A phenylalanine on a helix of the target, a DUF4176 domain-containing protein, is the most distinctive residue of this site. Around it lie a largely nonpolar helical face, a loop leading from a tyrosine-bearing strand, and an aspartate near the N-terminus. The binder is a 94-residue helical minibinder.

Target sequence: MKDLLPIGSVVTLKEGTKRLMIIGRLQQNVRTKKVYDYAGCLWPEGYMDKDSCYVFDHEDIDCLYYIGLQDIEEFNFRFELDEMIKKTSQ

Starting binder: SKKEKRAKNKPKLKTLVENFAVQLKALAKLSLKAAAYSLKTFIRIVQSMPSYSQFSEKEIIELLKDTDAGDVVELITDEDLENYTWETVQKDLQ

This is the structural model for those sequences.
Amino acid sequence: MKDLLPIGSVVTLKEGTKRLMIIGRLQQNVRTKKVYDYAGCLWPEGYMDKDSCYVFDHEDIDCLYYIGLQDIEEFNFRFELDEMIKKTSQ
Amino acid sequence: SKKEKRAKNKPKLKTLVENFAVQLKALAKLSLKAAAYSLKTFIRIVQSMPSYSQFSEKEIIELLKDTDAGDVVELITDEDLENYTWETVQKDLQ
Repeated sequence: MKDLLPIGSVVTLKEGTKRLMIIGRLQQNVRTKKVYDYAGCLWPEGYMDKDSCYVFDHEDIDCLYYIGLQDIEEFNFRFELDEMIKKTSQ
Repeated sequence: SKKEKRAKNKPKLKTLVENFAVQLKALAKLSLKAAAYSLKTFIRIVQSMPSYSQFSEKEIIELLKDTDAGDVVELITDEDLENYTWETVQKDLQ
């Protein structure tokens, strides 16, 4: 079972020093059709347009600067995401 | 070297833990079981990160005990951390 970060979390990736804020989970890259664990935008700039979004997997993350809000509604949605992951695993 | 040391200058786990403690304390006011579930997932998330993977569950919990959520953490048992799933917690909230 993969524990996905809540949206609003701020991270850095192994291959860079840029802080990214997670704005989406289980996101499909439009061009390659690959599904990624996360979509993020630059921190603190935020979402500017679709070309300013970055997609990455949990394994790409190096460290966590801020964990986003986790409440009952977030946990309910996280459970739905986990069920989607189970359905798409081979 | 100084360059290598600066490249490893990452957010301290204590700072991350203090941010989470605010959430944990607020959640515990609604349900201790939901707080236990949240603590369980927080520990797994933190340990999954290369920057923090060297920290044991005990070390993370000890840091949390030294926050405003310390009293909540003391009420959560090892059994709670192992046994709660979100499905089981949802019934406590209804």

Every structure and every shift in binding here comes from computation, not measurement. Each mutant is made from the current lead, initially the starting binder, and compared with it.

Binder Y37, in helix 2, rests against target F75. Does Y37->R enhance predicted binding?

Result: No, it is diminished, and Y37 stays. The arginine leaves target F75 and forms a salt bridge with target D3. The charge pair apparently cannot make up for the lost contact between aromatic rings.

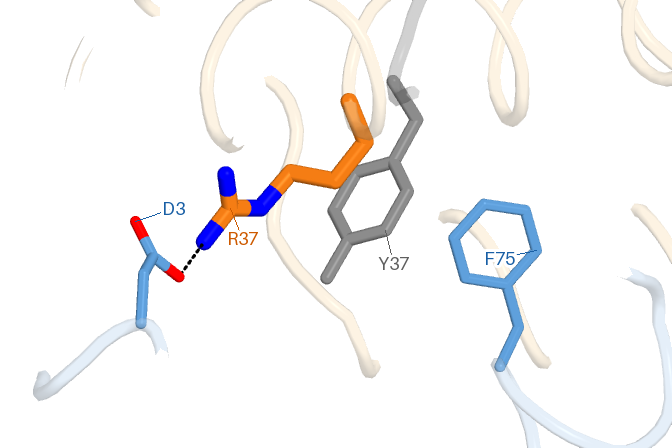
Y37->R beside target D3 and F75, with the old side chain gray, the new one orange and target residues blue. In every panel, a dashed line is a polar contact in that particular model; only those that persist from model to model count as bonds in the text.

Binder L75, in helix 4, makes no lasting contact with the target. How does L75->G fare against the current lead?

Result: It is predicted to fare about equally and is not kept. Glycine makes no lasting contact either, so this position probably contributes little to the interface.

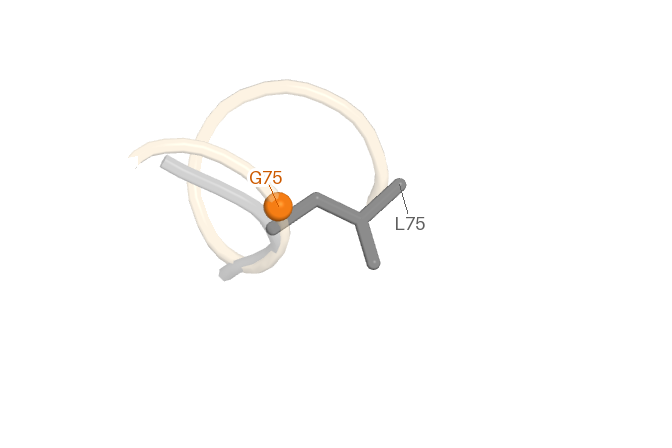
L75->G, with no target residue near enough to draw.

Y37->L puts leucine in place of the binder ring that meets target F75. Is a colleague right to expect poorer binding?

Result: Yes, predicted binding is weaker, and the change is dropped. Leucine only grazes target F75, suggesting that a nonpolar side chain also needs the ring's reach or flat face.

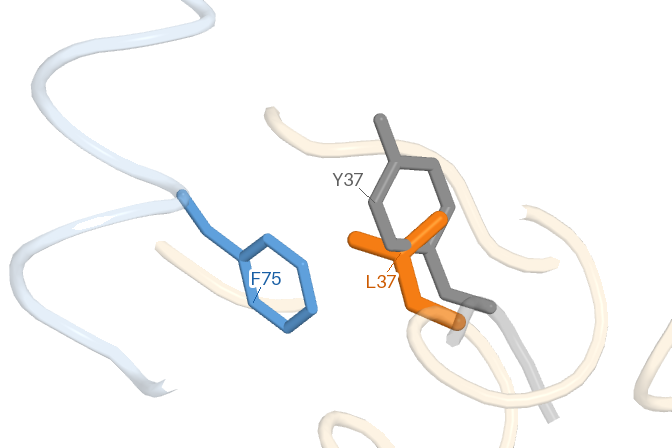
Y37->L beside target F75.

Binder L16, in helix 1, lies against L64 and Y66 of the target's strand. Is modelled binding enhanced by L16->N?

Result: No, it is greatly diminished, so L16 stays. The mutant cannot be placed reliably on the target, leaving its contacts unknown. A polar amide is probably costly to bury against these largely nonpolar side chains.

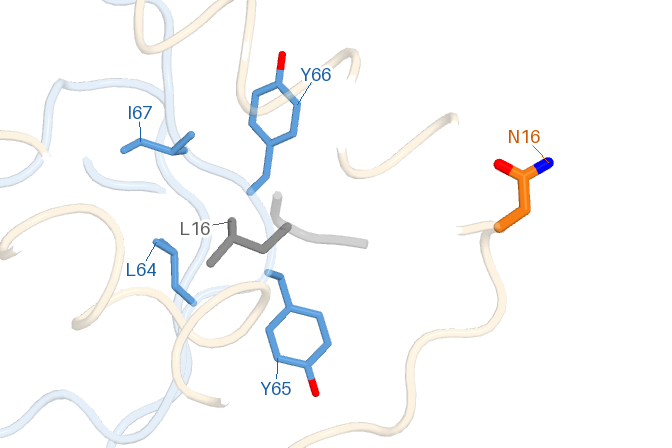
L16->N, laid onto the earlier design's pose, with target L64, Y65, Y66 and I67.

Binder R44, in helix 2, leans on target D3 and forms a salt bridge with it. How does R44->N compare with the current lead?

Result: Predicted binding is about the same, and R44 remains. Asparagine hydrogen-bonds to target D3, so a neutral polar contact seems to serve about as well as the charged one.

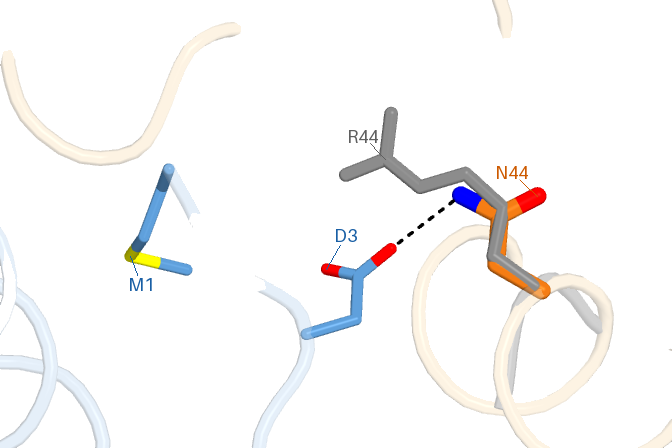
R44->N near target M1 and D3.

Binder W86, in helix 6, touches target I72, F75, N76 and F79, and hydrogen-bonds to that asparagine. Is it true that the W86->Y mutant binds more poorly?

Result: Yes, according to the prediction, and W86 stays. Tyrosine meets target M1 and F79 but gives up the other contacts, while binder Q90 loses its hydrogen bond to target N76. A single ring probably cannot span this helical face as the indole does.

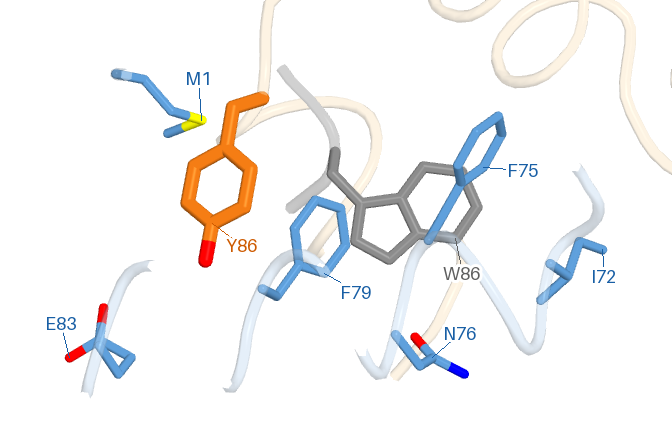
W86->Y with target M1, I72, F75, N76 and F79.

Binder T88, also in helix 6, has no persistent target contact. Does T88->E strengthen predicted binding?

Result: Yes, and this mutant becomes the current lead. The contacts do not explain the gain: glutamate finds no steady partner on the target, and binder P50, S51 and Y52 lose some packing.

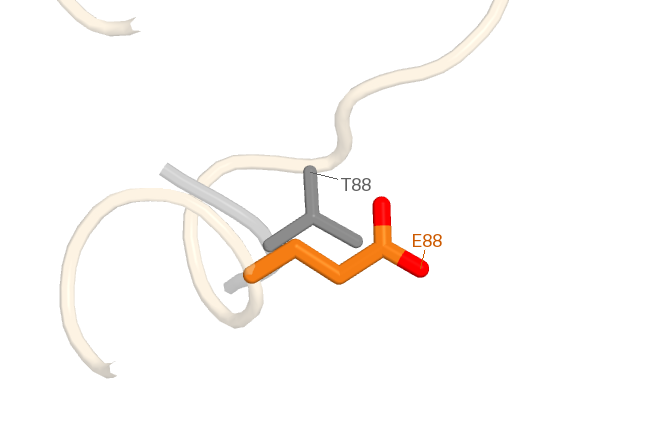
T88->E, with no target residue within drawing range.

W86->L replaces the binder's indole, spread over target I72, F75, N76 and F79, with an aliphatic side chain. How does this mutant fare?

Result: It is predicted to fare worse and is set aside. Leucine touches target F75, R78 and F79, but loses target I72 and the hydrogen bond to N76. Both replacements give up these same partners, which suggests that tryptophan's breadth and ring NH are useful here.

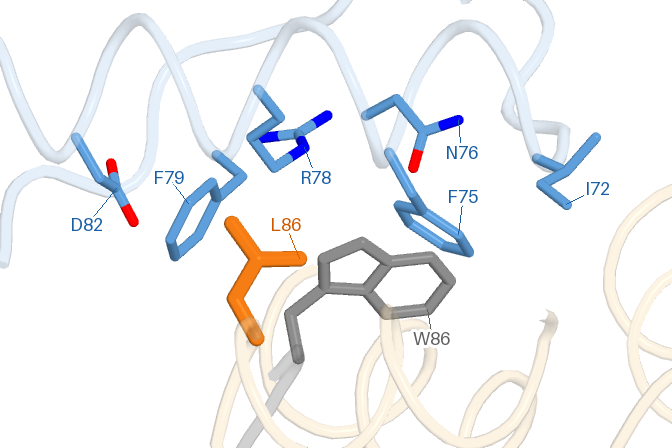
W86->L with target I72, F75, N76, R78 and F79.

Binder T41, in helix 2, only brushes target D3, Q70, F75 and R78. Would a colleague be right that T41->H weakens binding?

Result: Yes, computed binding falls, and T41 is retained. Histidine presses against target D3 and hydrogen-bonds to target R78. Other contacts appear elsewhere, although binder L27 loses target I72. The cause is unclear, but the larger side chain may shift how the binder sits.

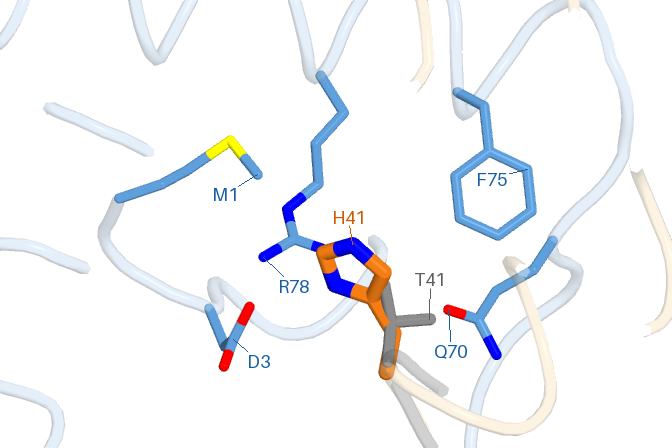
T41->H among target M1, D3, Q70, F75 and R78.

Binder Q90, in helix 6, lies against target N76 and hydrogen-bonds to it. Is predicted binding enhanced by Q90->S?

Result: No, it is essentially unaltered, and Q90 stays. The shorter serine hardly reaches target N76. The lost hydrogen bond seems to be worth little, perhaps because water can replace it.

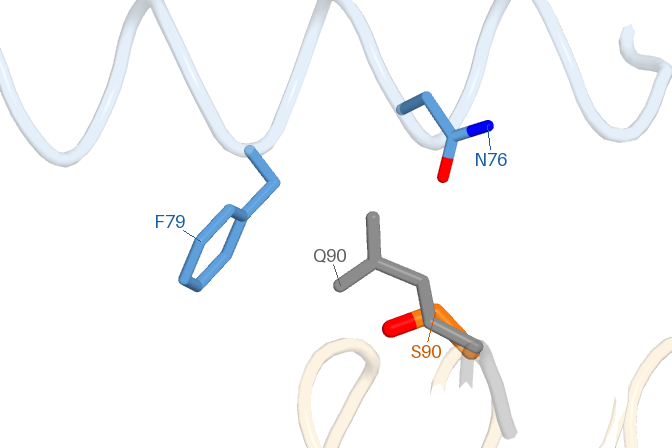
Q90->S near target N76 and F79.

In the current lead, binder L27 in helix 1 contacts target D71 and I72. How does L27->F fare?

Result: It fares far better in the prediction and becomes the current lead, with E88 carried along. Phenylalanine keeps both partners and adds target Q70 and F75, while binder L30 gains contact with target I72. The broad ring probably fills the space where the target's loop meets its helix.

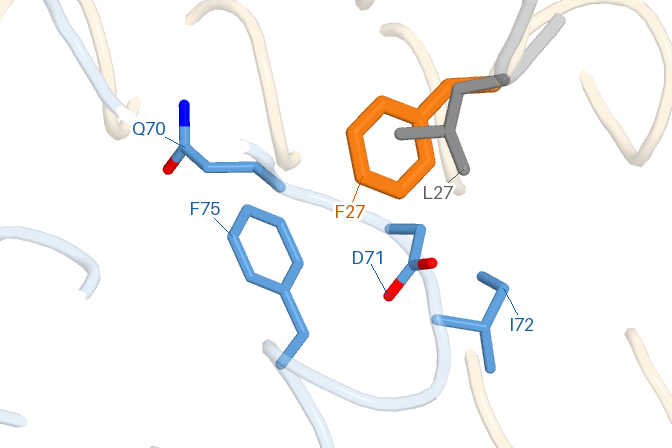
L27->F with target Q70, D71, I72 and F75.

Binder Y37 now touches target M1 as well as F75. Is it true that Y37->L weakens binding in this setting?

Result: Yes, the predicted loss is large, and Y37 stays. Leucine again only skims target F75, and binder F27 loses contact with target I72. The new ring at binder position 27 apparently does not remove the need for one at 37.

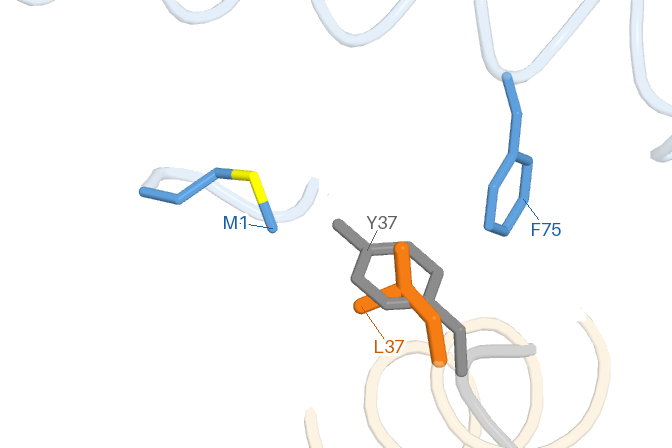
Y37->L beside target M1 and F75.

Binder F27 sits against target Q70, D71, I72 and F75. Does F27->I improve modelled binding?

Result: No, it drops sharply, and the change is discarded. Isoleucine makes only glancing contact with target Q70, D71 and F75. Shorter, and branched close to the backbone, it probably cannot fill the space the ring occupies.

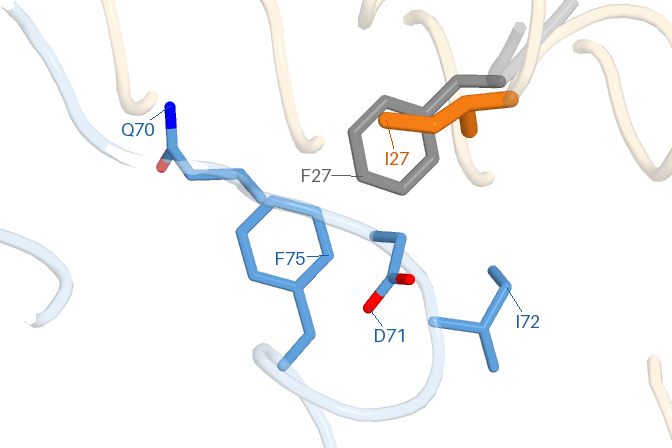
F27->I with target Q70, D71, I72 and F75.

F27->M trades the same binder ring, which spans target Q70, D71, I72 and F75, for a flexible chain. How does it compare with the current lead?

Result: It is predicted to fare worse, so F27 remains. Methionine reaches target D71, I72 and F75 but not Q70. Length seems to preserve part of the fit, without supplying the ring's wide, rigid surface.

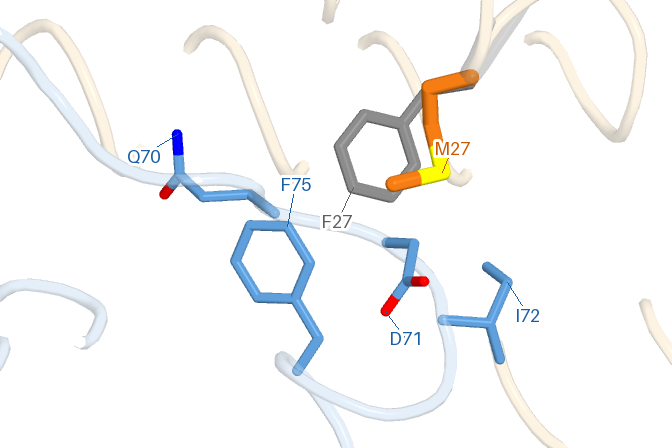
F27->M with target Q70, D71, I72 and F75.

Binder L30, in helix 1, rests on target I72. A colleague thinks the L30->S mutant binds more poorly; is that so?

Result: Yes, the prediction agrees, and L30 is kept. Serine still touches target I72, but binder L16 loses target Y66 and I67. A small polar side chain probably covers the target's isoleucine less well and may loosen the seating of helix 1.

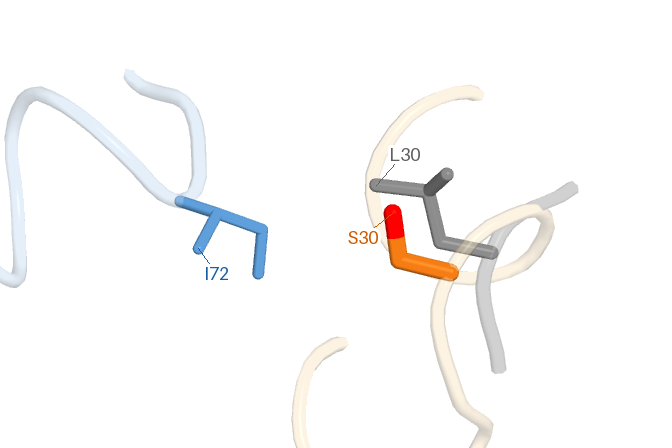
L30->S beside target I72.

Binder K12, in helix 1, has no stable contact with the target. Is predicted binding enhanced by K12->I?

Result: Yes, and the mutant becomes the current lead. Isoleucine settles against target Y65, probably extending the nonpolar contact that binder L16 makes along the same strand.

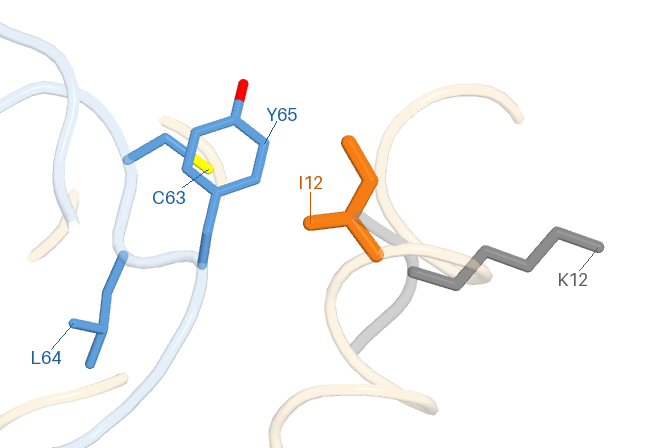
K12->I near target C63, L64 and Y65.

The best design overall carries K12->I, L27->F and T88->E, and is predicted to bind far better than the starting binder, with a confidently modelled interface.

Final binder: SKKEKRAKNKPILKTLVENFAVQLKAFAKLSLKAAAYSLKTFIRIVQSMPSYSQFSEKEIIELLKDTDAGDVVELITDEDLENYTWEEVQKDLQ

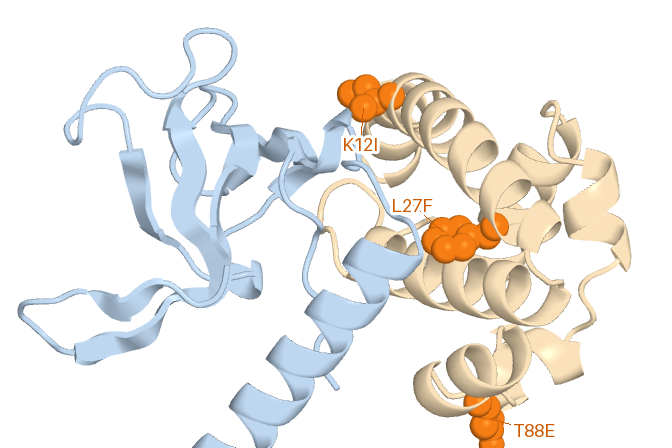
The final complex, with the target pale blue, the binder pale orange and the changed side chains as orange spheres.

The predictions favor a binder that surrounds target F75 with aromatic rings: phenylalanine at binder position 27, tyrosine at 37 and tryptophan at 86. They also favor aliphatic side chains along helix 1, with binder I12 and L16 on the target's strand and binder L30 on target I72. Glutamate is preferred to threonine at binder position 88, for reasons the contacts do not reveal.

Polar contacts at binder positions 44 and 90 tolerate the shorter polar residues tried. Binder Q23, S51 and Y52 hydrogen-bond to the target's backbone in the model, though no mutant tests their importance. The predictions argue against shrinking or removing the aromatic rings, putting small polar residues at binder positions 16 or 30, enlarging binder T41 to histidine, or trading ring contact with target F75 for a salt bridge.